Tuning a minibinder against an MDMPI C-terminal domain-containing protein

The binder covers a mostly helical surface on the MDMPI C-terminal domain-containing protein from Nocardiopsis dassonvillei, where leucines, methionines and a phenylalanine lie among acidic residues and arginines. All structures and binding changes here are computed, and none has been checked by experiment.

Target sequence: MGRALELPADLVADGVDEFLAFMLALGSGPPEGFEAVVCLRTADFGRAWTVVPSAGTWRTRPVAEDGATTTVEGTASDLMLLLRGRTGTSRVRVDGDALAALLSAAGTE

Starting binder, 88 residues: SLNIKRIKKWVKEIDKPVEKVVKKFDKIGKHSDDAKKMFKAMLKSKKRIEKMLSHDEFDDEDALDILYAEADGLGYIVYKVKRAIKKN

Modelled complex:
């Protein structure tokens, strides 16, 4: 009866891309000694990102790469909500144990 | 809802700061790669939010939370671009 109109996944995925590729790098960076590679994928749109610690900062490539130690999959909206600290991890699929470190860095924005 | 009205108002209030940054960026004429990247991110963020707001029939709380996060992020990017321009 009431309508829950969702944002288009392509627009939300653009927002995820900007957050991972740009805003994350403006924050505090990865913890000292952090070496894990995190791959994020949209389940509802064909986007993926690989986030790598590099020289004290976060570097993000807009592709999936083999060898990620942690993978995260969800809709574009669920990934955005997760990254922006609006939800916990229950709404996404996580394999690996490095996501918490990434989210801690995301929360310093 | 009240949240969507506040987001729309905030996006409108950001128009002038964004215009000032665009004018200053164009006036300076030369910028570091980092400043150019930040400037492009600011323009892309504003355009994305305007597209999201054109779908103003939302009553989904997740969509409203995303819009709020996007608008908050734009304010932060504007701040960072202003600082990057001053360093040039």

The binder meets the target mainly through helices 2 and 3. Each variant is made from, and compared with, the best design so far, called the working design.

1. Is R48L with Y76F something I'd regret ordering? Result: Not really; predicted binding is about unchanged, and neither mutation is kept. On helix 2, Leu48 still touches target Leu11 and Asp14 but loses arginine's salt bridge to target Glu18. On helix 3, Phe76 stays against target Leu26. New links may compensate: binder Ser45 hydrogen-bonds to Glu18, and binder Glu70 pairs with target Arg84.

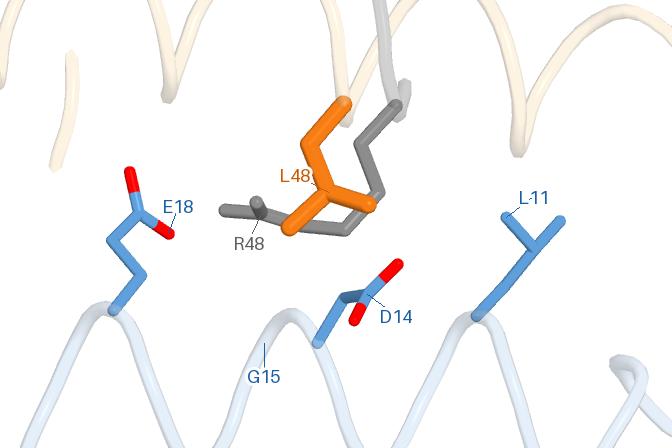
R48L, with the old side chain gray, the new one orange, and target Leu11, Asp14, Gly15 and Glu18 blue. Dashes in these pictures mark polar contacts in a single prediction; the text goes by what most predictions agree on, which may be fewer bonds.

2. Is H55K with I77V worth making? Result: Not for binding; no change is expected, so the working design stands. Lys55, in a binder loop, rests more fully on target Pro8, while shortening residue 77 on helix 3 trades target Phe22 for Met23, perhaps an even exchange of nonpolar partners.

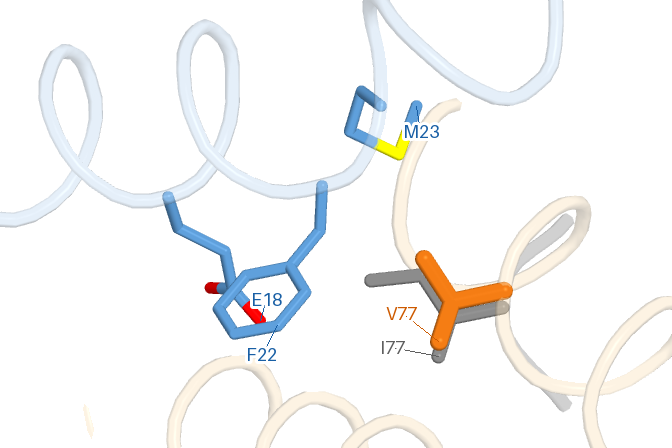
I77V with target Glu18, Phe22 and Met23.

3. Does the D59E variant bind less or more avidly than the working design? Result: About equally, by prediction, and it is set aside. Binder loop residue Asp59 only grazes target Arg3 and Ala4, and glutamate finds no lasting partner.

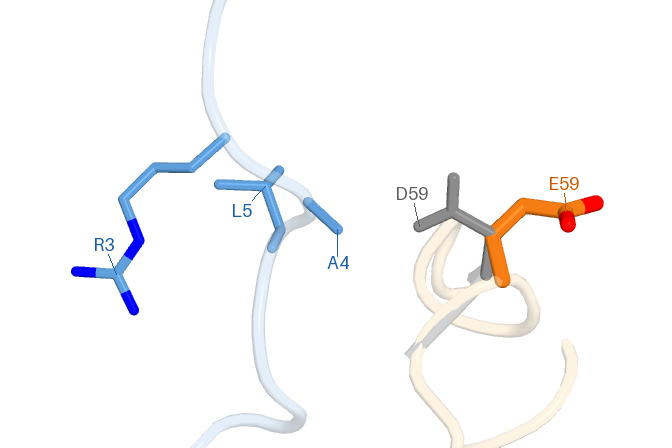
D59E with target Arg3, Ala4 and Leu5.

4. D65E with A69V: good idea or bad idea for binding? Result: Good idea; predicted affinity rises, and both mutations enter the working design. On helix 3, Asp65 merely lies against target Arg86, whereas the longer Glu65 forms a salt bridge with it. Val69 preserves alanine's backbone hydrogen bond to target Arg84 and extends its packing to target Met80 and Arg86. Binder Asp72 also gains a salt bridge to Arg84. Better charge pairing and fuller packing are both plausible causes, and neither mutation can be credited alone.

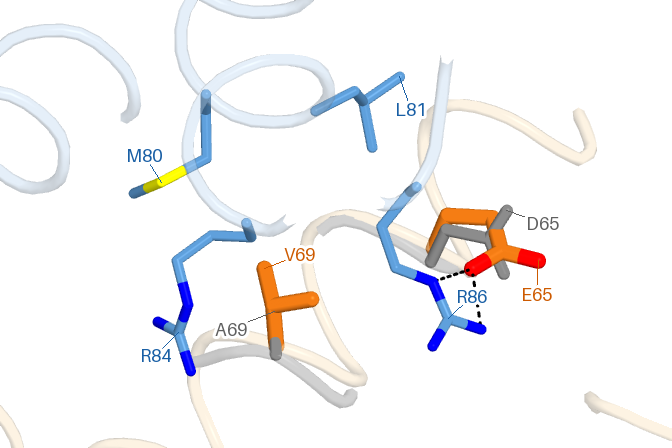
D65E and A69V with target Met80, Leu81, Arg84 and Arg86.

5. Would I regret ordering F58L? Result: Not really; modelled binding stays level, and Phe58 remains. Either side chain in this binder loop covers target Leu5 and Leu7, suggesting that an aromatic ring is unnecessary.

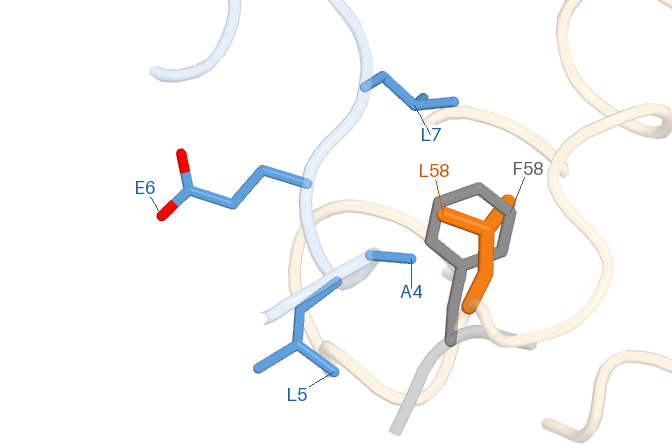
F58L with target Ala4, Leu5, Glu6 and Leu7.

6. Consider A41V for the binder: is it worth it? Result: Probably, yes. A gain in binding is predicted, and Val41 joins the working design. Alanine at this helix 2 position touches target Phe22, while valine reaches target Glu18 as well. Its branched, nonpolar side chain probably fills space that alanine leaves open beside the aromatic ring.

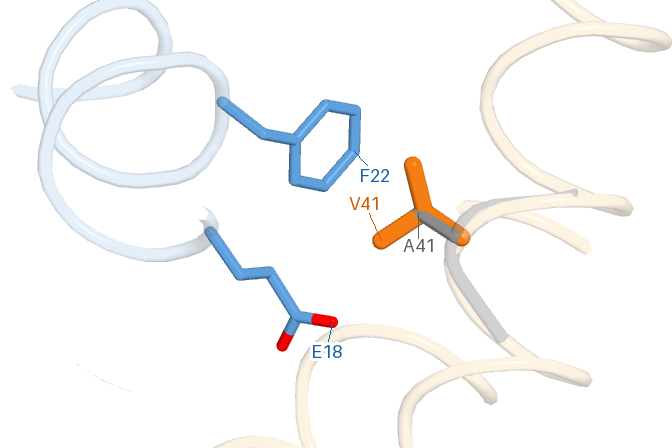
A41V with target Glu18 and Phe22.

7. Does S45A make the binder hold the target less or more avidly? Result: About equally in the computed comparison, so Ser45 stays. Both serine and alanine on helix 2 only brush target Glu18, and the hydroxyl seems to add little here.

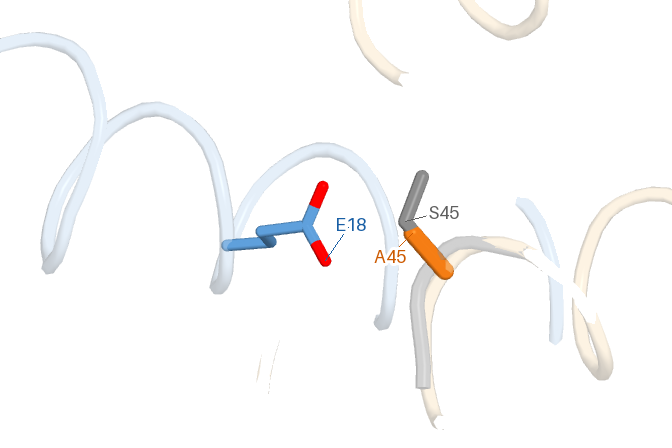
S45A with target Glu18.

8. Is R48H a good or bad idea for binding? Result: Bad idea; predicted binding drops sharply, and Arg48 stays. From helix 2, arginine stretches along target Leu11, Asp14 and Gly15 and forms a salt bridge with Glu18. The shorter, mostly neutral histidine touches Asp14 and hydrogen-bonds to the Leu11 backbone, but gives up the rest. The lost bridge is unlikely to be the whole explanation, since variant 1 also lacks it. Leucine there retains packing against Leu11, which may matter, although that variant differs at other positions too.

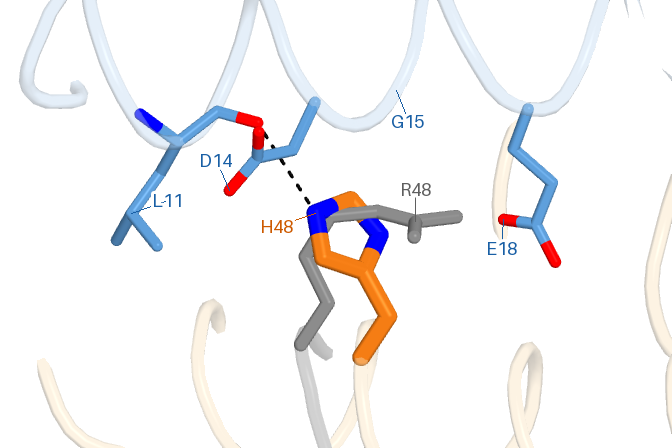
R48H with target Leu11, Asp14, Gly15 and Glu18.

9. Is D72E an order I'd regret? Result: Not really; predicted binding hardly moves, and Asp72 is retained. Glutamate on helix 3 loses the salt bridge to target Arg84 but also escapes the like charge of target Glu109, so the effects may cancel. The binder loop meanwhile picks up contacts with target Ala4.

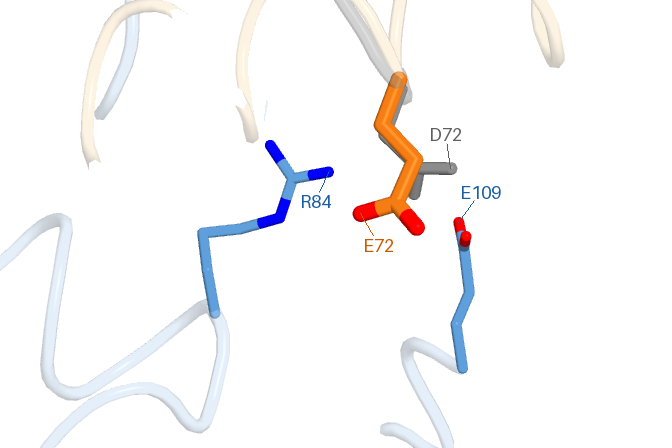
D72E with target Arg84 and Glu109.

10. Are V21A and G73S worth trying together? Result: Not for binding; no change is expected, and neither is adopted. Binder position 21, on helix 1, has no stable target contact either way. Ser73 on helix 3 hydrogen-bonds to target Arg84, which glycine only skims, yet the added bond brings no evident benefit.

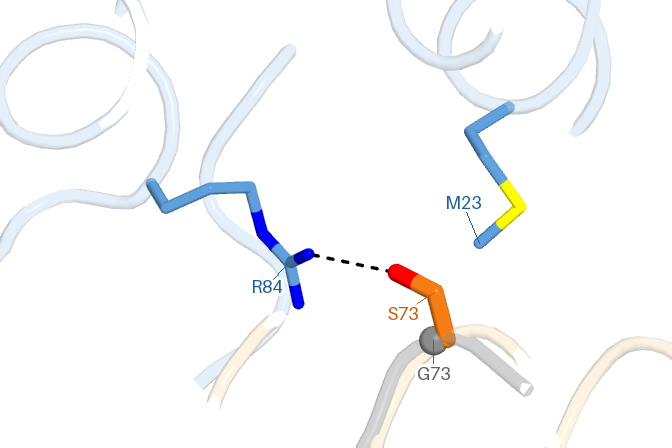
G73S with target Met23 and Arg84.

11. Does the variant combining F58L and G73S bind less or more avidly? Result: About equally, as modelled, leaving the working design unchanged. Binder Leu58 takes over phenylalanine's contact with target Leu7, and binder Ser73 again bonds to target Arg84. The contacts do not explain why that bond fails to help.

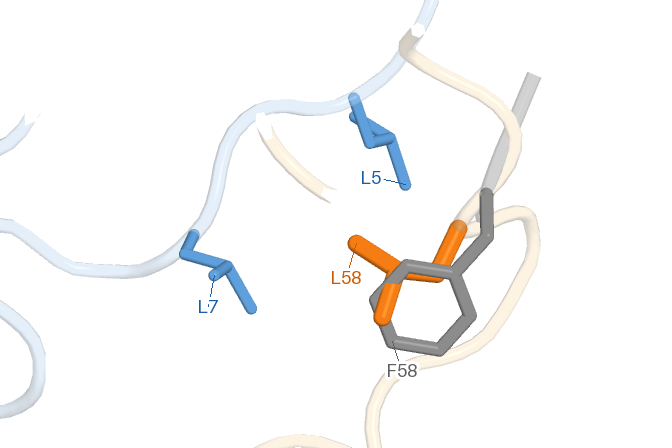
F58L with target Leu5 and Leu7.

12. F58L alone, now with Val41 in the binder: good idea or bad? Result: Neither, really. Predicted binding holds steady, and Phe58 stays. Both loop side chains lie against target Leu7, again suggesting that either hydrophobic shape serves.

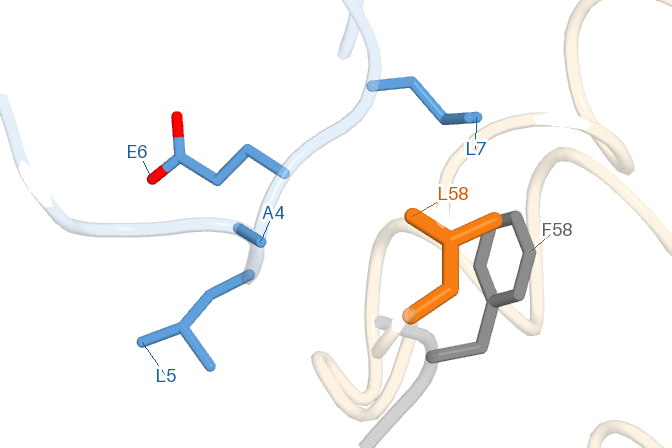
F58L with target Ala4, Leu5, Glu6 and Leu7.

13. Would I be sorry to order D59T with E70N? Result: Not really; computed binding is much the same, and neither is kept. Binder loop position 59 remains peripheral. On helix 3, neutral Asn70 removes a negative charge near target Glu18, which gains a hydrogen bond from binder Ser45. That looks helpful, so the contacts leave the outcome unexplained.

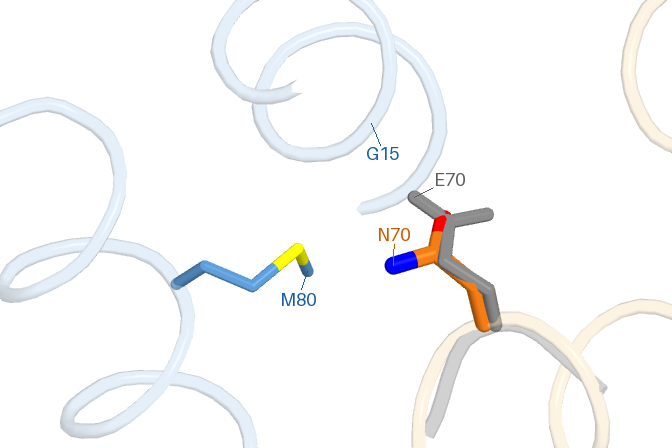
E70N with target Gly15 and Met80.

14. Is H55M with A63G worthwhile? Result: Not for binding; no shift is predicted, and the pair is left behind. Met55 in the binder loop meets target Pro8 as histidine does. Gly63 on helix 3 loses most of alanine's contact with target Leu7, a loss apparently tolerated in this pairing.

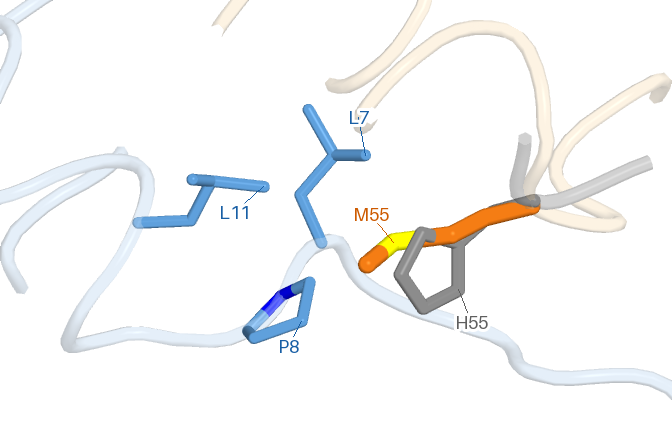
H55M with target Leu7, Pro8 and Leu11.

15. Does the M52Q variant bind less or more avidly than the working design? Result: About equally, by prediction, so Met52 remains. On helix 2, the more polar glutamine keeps methionine's contacts with target Leu7 and Leu11 but loses Val12. Added packing of binder Glu65 against target Leu81 and Arg86 may offset this.

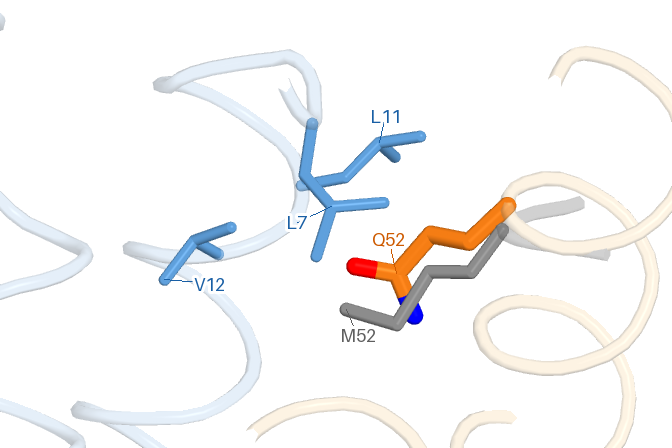
M52Q with target Leu7, Leu11 and Val12.

16. V41S: good idea or bad idea for binding? Result: Bad idea; modelled binding falls, and Val41 stays. Serine on helix 2 still touches target Phe22 but replaces valine's packing against target Glu18 with a hydrogen bond. Since alanine also trails valine, nonpolar bulk seems more useful here than a polar bond that must compete with water.

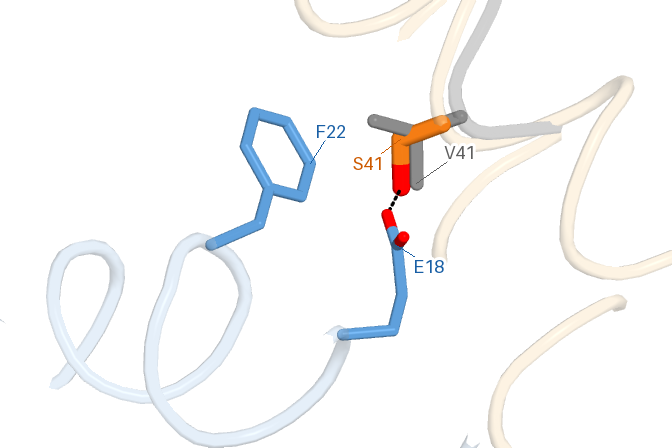
V41S with target Glu18 and Phe22.

17. Is F58M with D72E something I'd regret ordering? Result: Not really; binding is expected to stay about the same, and neither is adopted. Met58 maintains the binder loop's contact with target Leu7. On helix 3, Glu72 moves the salt bridge from target Arg84 to Arg86, plausibly an equivalent partner.

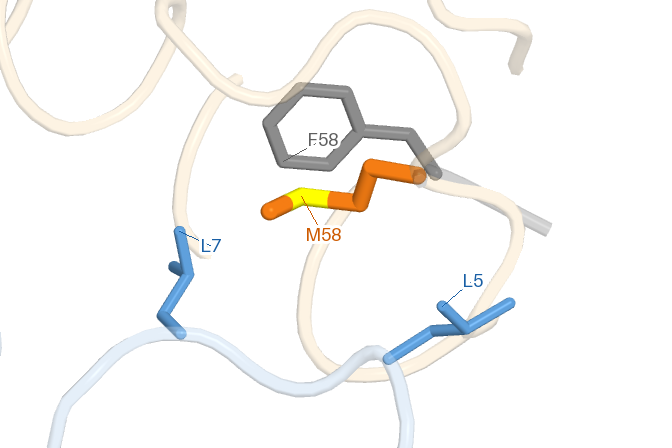
F58M with target Leu5 and Leu7.

The best design overall carries A41V, D65E and A69V. It is predicted to bind better than the start, and its interface is modelled with confidence.

Final sequence: SLNIKRIKKWVKEIDKPVEKVVKKFDKIGKHSDDAKKMFKVMLKSKKRIEKMLSHDEFDDEDALEILYVEADGLGYIVYKVKRAIKKN

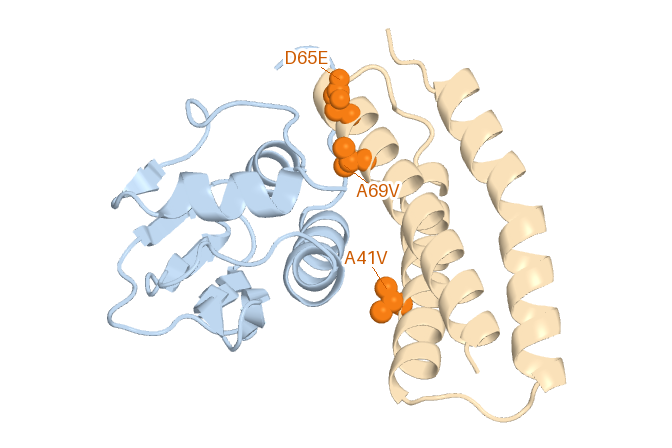
The final complex, with the target pale blue, the binder pale orange and the side chains from A41V, D65E and A69V as orange spheres.

What does this target want from a binder? On helix 2, the predictions favor a branched, nonpolar valine at 41 against target Glu18 and Phe22, and a side chain at 48 that packs along target Leu11, as arginine does while also pairing with Glu18. On helix 3, they favor Glu65 and Val69 together, supplying negative charge at target Arg86 and packing around Arg84 and Arg86. Binder Met52, Phe58 and Ile66 cover the hydrophobic patch around target Leu7, with leucine or methionine tolerated at 58 and glutamine at 52. Binder Met38, Tyr76 and Ile77 cover the patch formed by target Phe22 and Met23.

The predictions argue against histidine at binder position 48 and the smaller alanine or serine at 41. They also caution against judging a mutation by a new hydrogen bond alone, since those made by binder Ser41, His48 and Ser73 bring no predicted gain.